The target is a putative thioesterase domain-containing protein from a BD1-7 clade bacterium.

Target sequence: MTNTLIDRLSEFVNENLPLMVNMGVSVESYDSKELVIQAPLSLNHNDKGTGFGGSLYCLCVMDAIGLAFMKCFEHGIDPDLVVGRAEIEYKAPVNSKNIQARSVSPDDKQWDEFFRDYEEFGKAAISLESHIHENGSVAVTFRGRFAIIGER

Starting nanobody, numbered sequentially along the chain: QVQLQESGGGLVQAGESLRLSCAASGGTSRLRTMGWFRQAPGKEREFVASIFLRFGLPYAMDFVKGRFTISRDNSKNTLYLQMNSLKPEDTAVYYCAARLGRRRSTKAGDYDYWGQGTQVTVSS

A model of the two together, with the target as the first chain:
Amino acid sequence: MTNTLIDRLSEFVNENLPLMVNMGVSVESYDSKELVIQAPLSLNHNDKGTGFGGSLYCLCVMDAIGLAFMKCFEHGIDPDLVVGRAEIEYKAPVNSKNIQARSVSPDDKQWDEFFRDYEEFGKAAISLESHIHENGSVAVTFRGRFAIIGER
Amino acid sequence: QVQLQESGGGLVQAGESLRLSCAASGGTSRLRTMGWFRQAPGKEREFVASIFLRFGLPYAMDFVKGRFTISRDNSKNTLYLQMNSLKPEDTAVYYCAARLGRRRSTKAGDYDYWGQGTQVTVSS
Repeated sequence: MTNTLIDRLSEFVNENLPLMVNMGVSVESYDSKELVIQAPLSLNHNDKGTGFGGSLYCLCVMDAIGLAFMKCFEHGIDPDLVVGRAEIEYKAPVNSKNIQARSVSPDDKQWDEFFRDYEEFGKAAISLESHIHENGSVAVTFRGRFAIIGER
Repeated sequence: QVQLQESGGGLVQAGESLRLSCAASGGTSRLRTMGWFRQAPGKEREFVASIFLRFGLPYAMDFVKGRFTISRDNSKNTLYLQMNSLKPEDTAVYYCAARLGRRRSTKAGDYDYWGQGTQVTVSS
């Protein structure tokens, strides 16, 4: 299942998200608790040779929404997901040749509420985070509010 | 209106393989799921496998796990069921079905559109 989910998310990105393709985005790993996606610095650098802020945002938001897709698939739902509100902090330069964004799943109670809301109201929202590390420290912090919309 | 047309059924020996196809036409853009059900004589229609069309994410029952693979083509208008290592108990009419709902379902009553069915017969 996990390898299948990685393959399906990768195909979805490649077929439907041309900006992510141009950035060289790929899915690194997923284990039901964390989604890691990545992109090469060589396609995503600024004039100083470090990670371009716009690319770092796109990688983080894609990582977070990707986690939400994965959780929905595990619950047997083909979701329509949108981001509503997002914050990003650029704490340090990113200069690793392979830029990785990591989104760790929030507490299972938050997912329980999210899916309960979806069942009862046909919509739900959840706050998700993504982080990029450099030299063992957090270099970028992303937080977004994501909503599932669908039929009722 | 959505129409589903199965093909690929037939008579095979136990241990052999068949591939079923289902062509979808007529306003298919709203479909979320396609799947296969089967019905043996005197039995209820039984869920076999489904796929989320957009992501290509399959789901199959335990009794066919490892033997049957559901897939769809790039246009998302053709559904396949690759059936390997067939057993006499796989003998049934196989039905293609499609669903507008976003939640996966194994219940025939939740599927909105149906094909006419294709006979699969596996002799021992």

Every structure and outcome here is computed, and none has been measured.

Problem: In the binder's CDR2, Arg54 forms salt bridges with target Asp78 and Asp80 and hydrogen-bonds to the backbone of Pro79. What does lysine in place of Arg54 do?

Solution: Predicted binding is weaker, so the starting design remains the parent, the best design so far. Lysine pairs with target Asp80 and rests against Phe12 but loses Asp78 and Pro79, probably because its amine cannot span as many partners as arginine's broad guanidinium group.

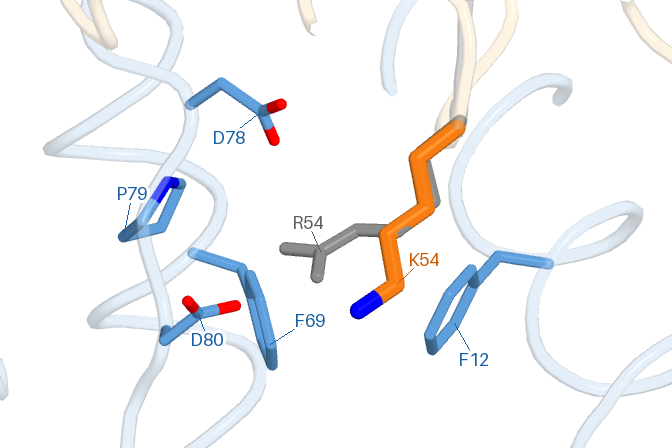
Lysine (orange) in place of Arg54 (gray), with target Phe12, Asp78, Pro79 and Asp80 in blue. Only one of the repeated predictions is pictured each time, with dashes for its possible hydrogen bonds; the text goes by what most predictions agree on, which may be fewer bonds.

Problem: Binder Gly56 only grazes target Arg8. How does tyrosine in place of Gly56 fare?

Solution: The variant is a far poorer predicted binder, with no reliable position on the target. CDR2 may need glycine's small size or backbone flexibility here.

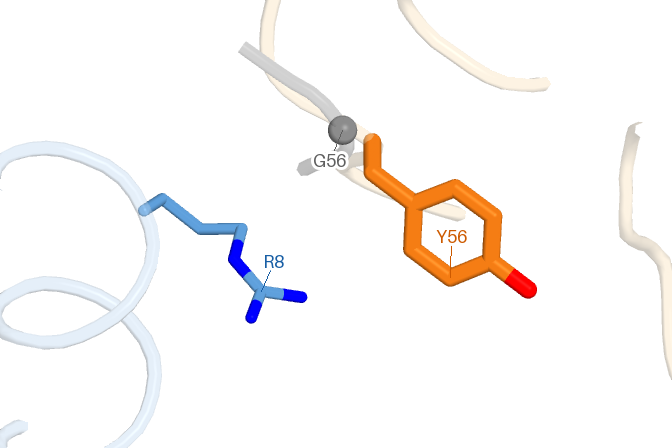
Tyrosine in place of Gly56, near target Arg8.

Problem: Binder Arg54 engages target Asp78, Pro79 and Asp80, while binder Leu57 lies against target Leu5, Arg8 and Phe73. What about tyrosine in place of both Arg54 and Leu57?

Solution: The pair is predicted to weaken binding greatly, leaving the complex uncertain. Removing a positive charge beside the aspartates could contribute, but this step cannot separate the mutations.

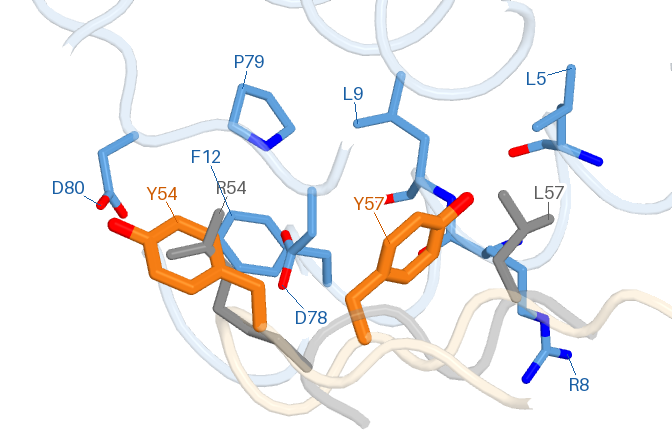
Tyrosines in place of Arg54 and Leu57, overlaid on the parent's pose near target Leu5, Arg8, Asp78 and Asp80.

Problem: In CDR3, binder Arg103 touches target Ile77 and forms a salt bridge with Glu119. What follows from isoleucine in place of Arg103?

Solution: Predicted binding is stronger, and this variant becomes the parent. Isoleucine nestles against target Tyr118, Glu119 and Arg152. Binder Arg102 gains hydrogen bonds to the backbone of target Glu151 and Arg152, and binder Phe55 reaches target Asp78. Compact hydrophobic packing seems to suit this spot better than the salt bridge.

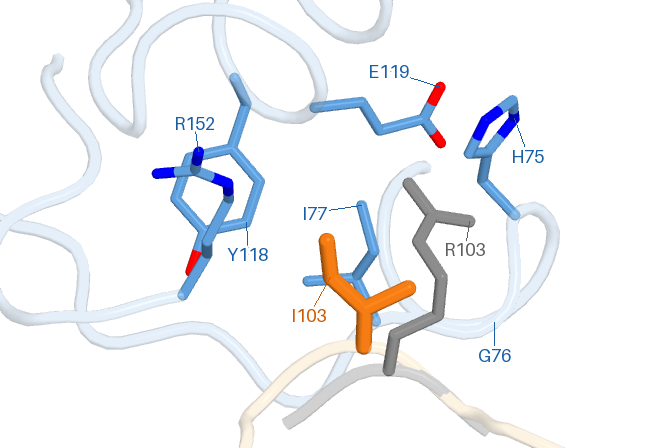
Isoleucine in place of Arg103, among target Ile77, Tyr118, Glu119 and Arg152.

Problem: Binder Phe52, in CDR2, covers the target loop at Gly76, Ile77 and Asp78. What happens with tyrosine in place of Phe52?

Solution: The predicted effect is strongly negative. Tyrosine hydrogen-bonds to the backbone of target Gly76 and Ile77, but its packing against Ile77 disappears, as does binder Arg102's backbone bond with target Arg152. The new bonds may not repay the cost of burying a polar group.

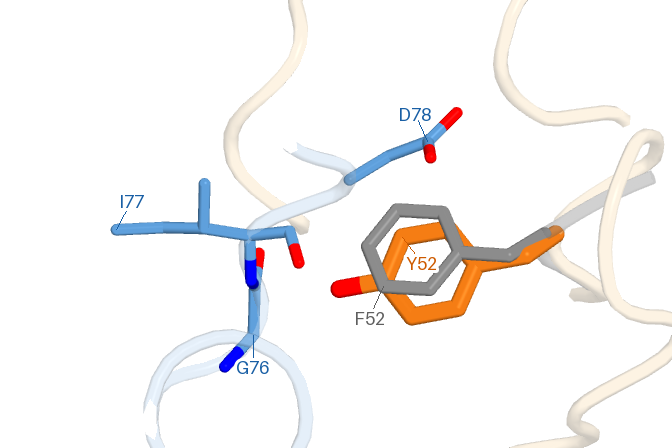
Tyrosine in place of Phe52, beside target Gly76, Ile77 and Asp78.

Problem: Binder Leu57 touches target Leu5 and Phe73. Binder Arg102 forms a salt bridge with target Asp80, bonds to the backbone of Asp78, Glu151 and Arg152, and touches Gly150. What comes of valine in place of Leu57 with leucine in place of Arg102?

Solution: This is expected to be a much weaker binder, and no dependable complex emerges. Leucine's side chain cannot hydrogen-bond, which may matter in such polar surroundings, though this step alone isolates neither mutation.

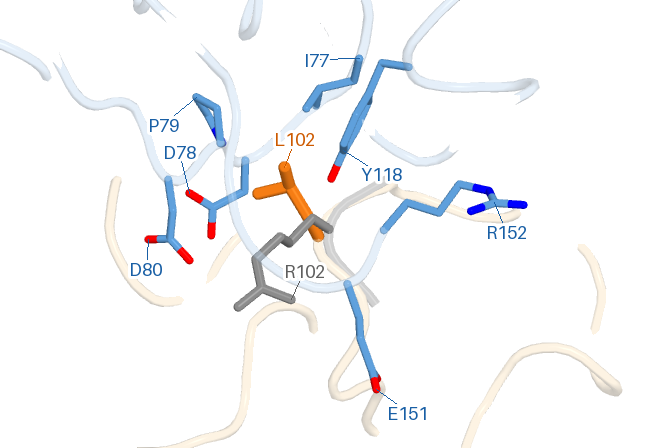
Leucine in place of Arg102, overlaid on the parent's pose near target Asp78, Asp80, Glu151 and Arg152.

Problem: Binder Phe55 sits against target Phe12, Phe69, Phe73 and Asp78. How does aspartate in place of Phe55 fare?

Solution: Predicted binding is far weaker, and the binder's placement is uncertain. A short, charged side chain is probably a poor partner for an aromatic cluster with an acidic neighbor.

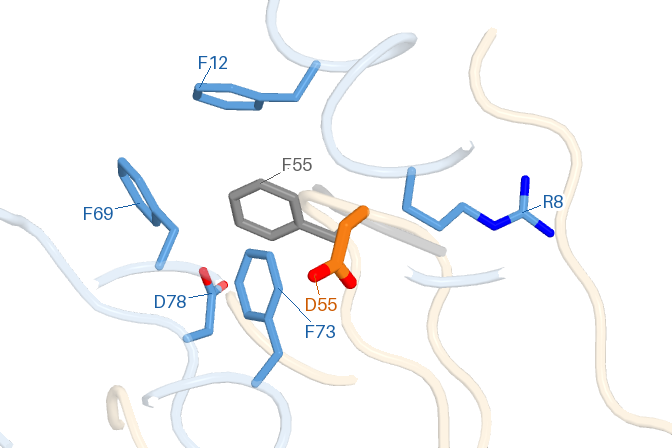
Aspartate in place of Phe55, overlaid on the parent's pose near target Phe12, Phe69 and Phe73.

Problem: Binder Gly101, in CDR3, just brushes target Arg152. What does tryptophan in place of Gly101 do?

Solution: It is predicted to weaken binding. The ring leans on target Arg152, but binder Arg32 loses its salt bridge to target Asp80, and binder Arg102 leaves target Gly150. The bulk may unsettle nearby contacts.

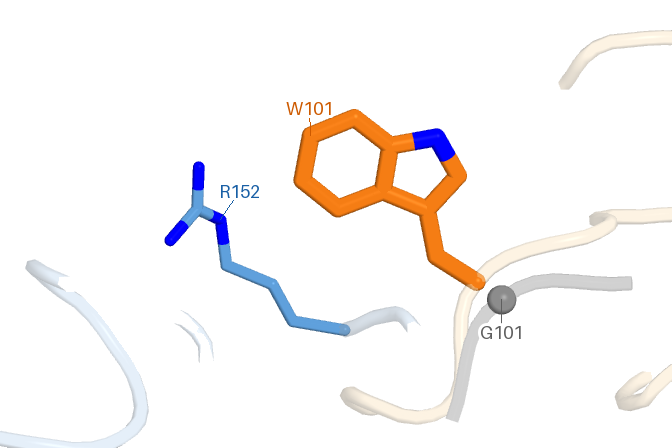
Tryptophan in place of Gly101, beside target Arg152.

Problem: Binder Arg104, in CDR3, rests on target Gly76, their backbones hydrogen-bonded. What about valine in place of Arg104?

Solution: The variant is a much poorer predicted binder. Valine keeps the interactions with target Gly76, while packing shifts elsewhere, including binder Ile103 parting from target Glu119. The contacts do not explain so large a drop.

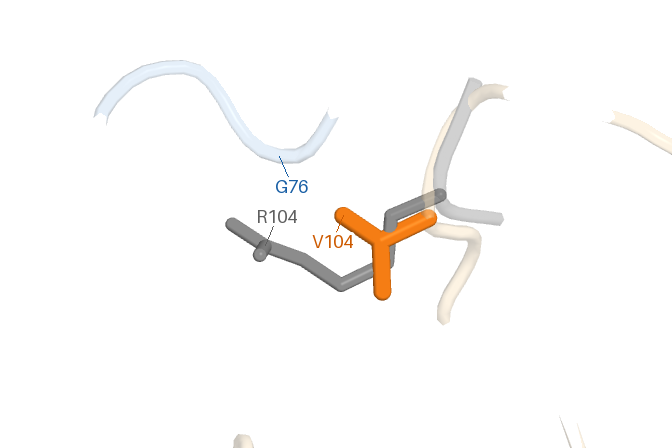
Valine in place of Arg104, beside target Gly76.

Problem: Binder Gly56 lightly touches target Arg8, and binder Arg99, in CDR3, has no lasting target contact. What follows from lysine in place of Gly56 with isoleucine in place of Arg99?

Solution: The predicted effect is sharply negative, with no trustworthy arrangement of the complex. Losing glycine may again strain CDR2, but either mutation could be responsible.

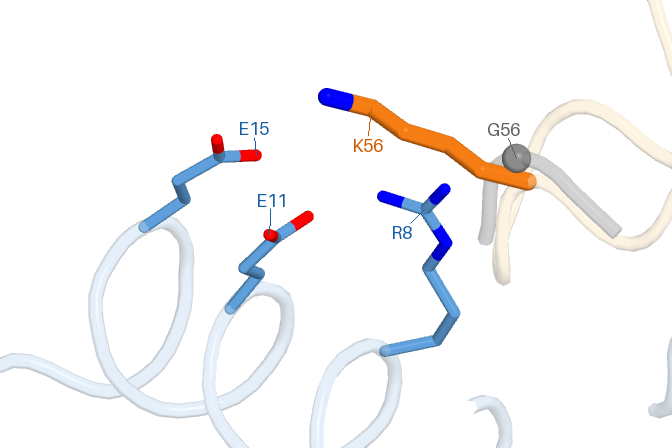
Lysine in place of Gly56, overlaid on the parent's pose near target Arg8, Glu11 and Glu15.

Problem: Binder Phe55 meets target Phe12, Phe69, Phe73 and Asp78. What happens with tyrosine in place of Phe55?

Solution: Predicted binding is much weaker, and the binder cannot be placed reliably. Taken with the aspartate result, this suggests that the aromatic cluster tolerates polar groups poorly, even on a ring.

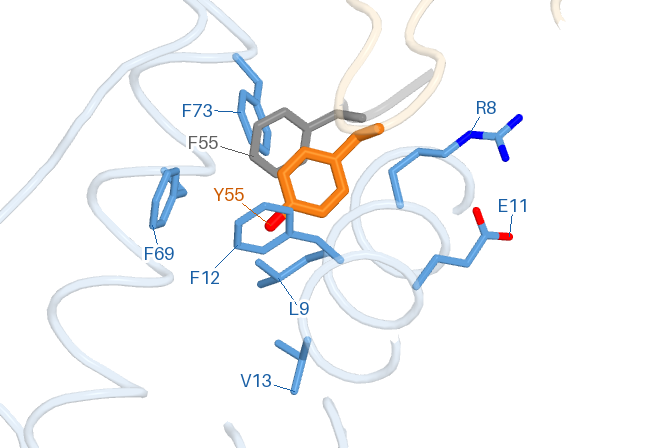
Tyrosine in place of Phe55, overlaid on the parent's pose near target Phe12, Phe69 and Phe73.

Problem: Binder Arg104 meets target Gly76 through packing and a backbone hydrogen bond. How does tyrosine in place of Arg104 fare?

Solution: The design is expected to be a far weaker binder. Those contacts survive and binder Tyr59 bonds to the backbone of target Phe73, but binder Arg102 loses its backbone bonds to target Glu151 and Arg152, and binder Ile103 leaves target Glu119. Given valine's similar outcome, arginine may support CDR3 indirectly.

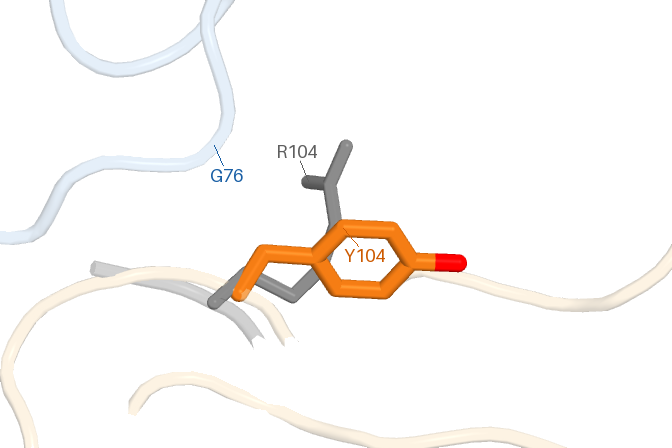
Tyrosine in place of Arg104, beside target Gly76.

Problem: Binder Arg102 engages target Asp78, Asp80 and Gly150 through Arg152, while binder Ile103 touches target Tyr118, Glu119 and Arg152. What comes of leucine in place of Arg102 with tyrosine in place of Ile103?

Solution: Together they are predicted to weaken binding severely, leaving no credible pose. Lost polar bonds, crowding by the ring, or both could be the cause.

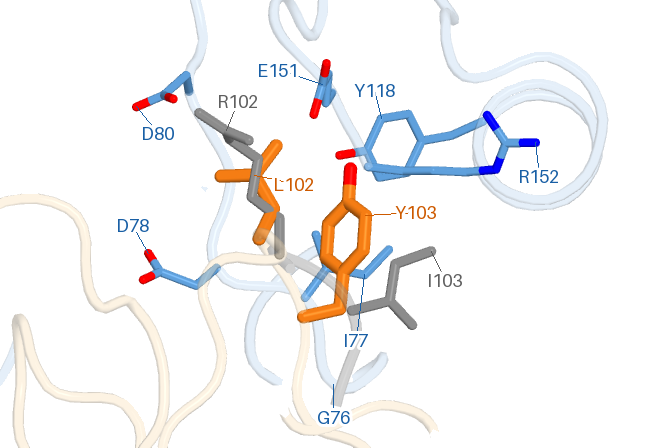
Leucine in place of Arg102 and tyrosine in place of Ile103, overlaid on the parent's pose near target Asp78, Asp80, Tyr118 and Arg152.

Problem: Binder Leu57 lies on target Leu5 and Phe73, and binder Arg102 spans target Asp78, Asp80 and Gly150 through Arg152. What about valine in place of Leu57 with asparagine in place of Arg102?

Solution: The variant is a better predicted binder and becomes the parent. Valine touches target Leu5, Arg8 and Phe73. Asparagine gives up target Asp80 and Arg152, but hydrogen-bonds to Tyr118 and the backbone of Asp78. Nearby, binder Arg32 gains a salt bridge with target Glu151. The earlier valine and leucine pair differs only at position 102, so asparagine outperforms leucine there, plausibly through its amide's hydrogen bonds. The gain over the previous parent cannot be assigned to either mutation alone.

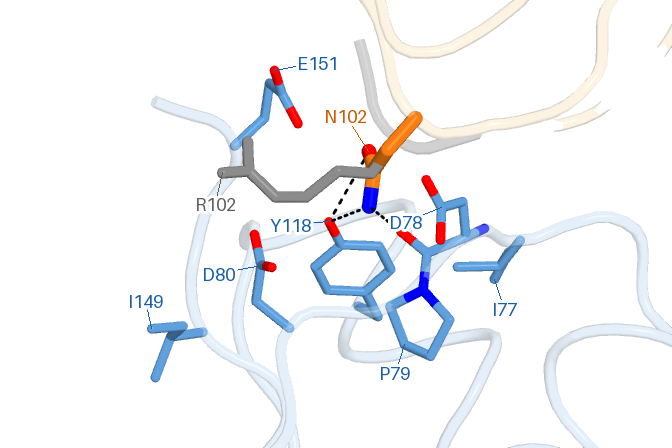
Asparagine in place of Arg102, among target Asp78, Asp80, Tyr118 and Glu151.

Problem: Binder Thr33, in CDR1, makes no persistent contact with the target. What does isoleucine in place of Thr33 do?

Solution: The predicted effect is positive, and the mutation joins the parent. Isoleucine also stays clear of the target, while binder Arg32 and Asn102 lose contact with target Glu151. These changes do not account for the gain.

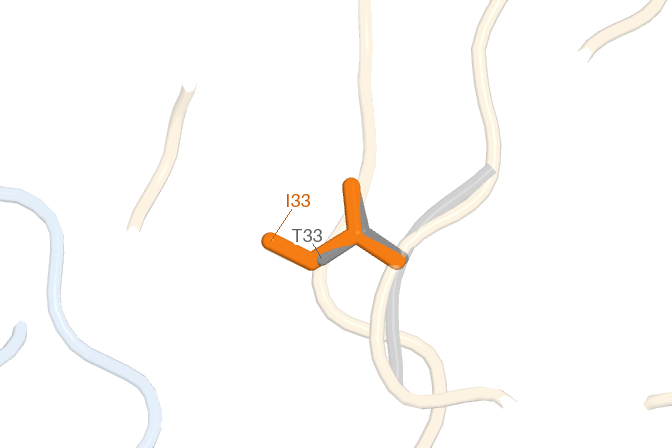
Isoleucine in place of Thr33, with no target residue close enough to show.

Problem: Binder Phe52 now covers target Phe73, Gly76, Ile77 and Asp78. What happens with glutamine in place of Phe52?

Solution: Predicted binding is far weaker, so the parent stays. Glutamine bonds to the backbone of target Gly76 and touches Asp78 but loses Phe73 and Ile77, while binder Val57 slips off target Leu5 and Arg8. As with tyrosine, hydrogen bonding seems a poor substitute for nonpolar packing.

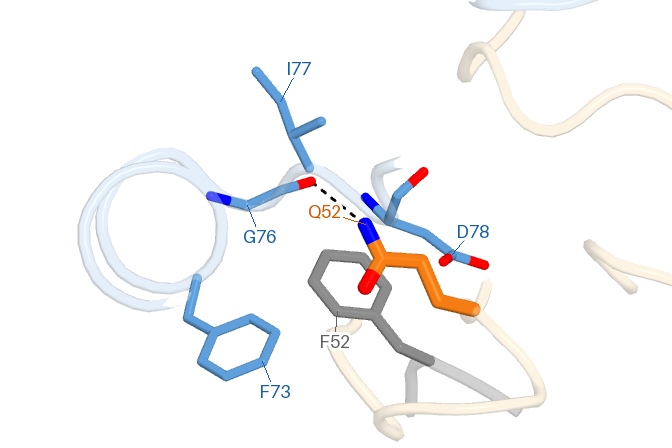
Glutamine in place of Phe52, beside target Phe73, Gly76, Ile77 and Asp78.

The best design carries isoleucine in place of Thr33, valine in place of Leu57, asparagine in place of Arg102 and isoleucine in place of Arg103. It is expected to be a far stronger binder than the start, and its interface is modelled with confidence.

Final sequence: QVQLQESGGGLVQAGESLRLSCAASGGTSRLRIMGWFRQAPGKEREFVASIFLRFGVPYAMDFVKGRFTISRDNSKNTLYLQMNSLKPEDTAVYYCAARLGNIRSTKAGDYDYWGQGTQVTVSS

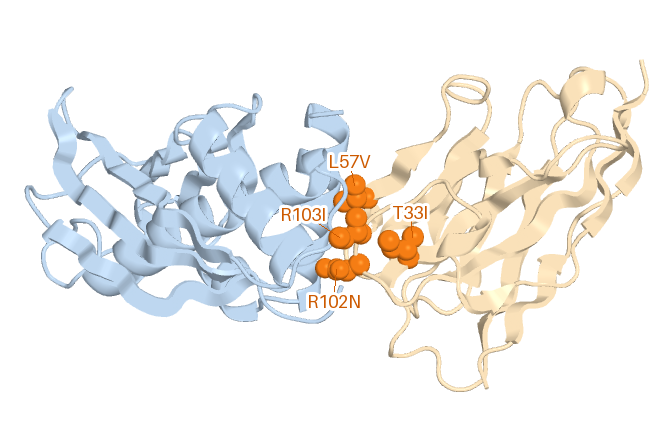
The final complex, with the target pale blue, the binder pale orange and the mutated side chains as orange spheres.

The predictions favor a binder with plain aromatic rings in CDR2: Phe55 against target Phe12, Phe69 and Phe73, and Phe52 over target Gly76 through Asp78. Beside them, an aliphatic side chain such as Val57 meets target Leu5, Arg8 and Phe73. The target's acidic Asp78 and Asp80 are matched by binder Arg32 and Arg54.

In CDR3, the predictions favor a small hydrogen-bonding amide at 102, isoleucine at 103 against target Tyr118 and Arg152, and arginine at 104 beside target Gly76. Isoleucine is also preferred at binder position 33, for unclear reasons. They argue against polar groups at 52 or 55, replacing Arg54 or Arg104, and bulky side chains in place of Gly56 or Gly101.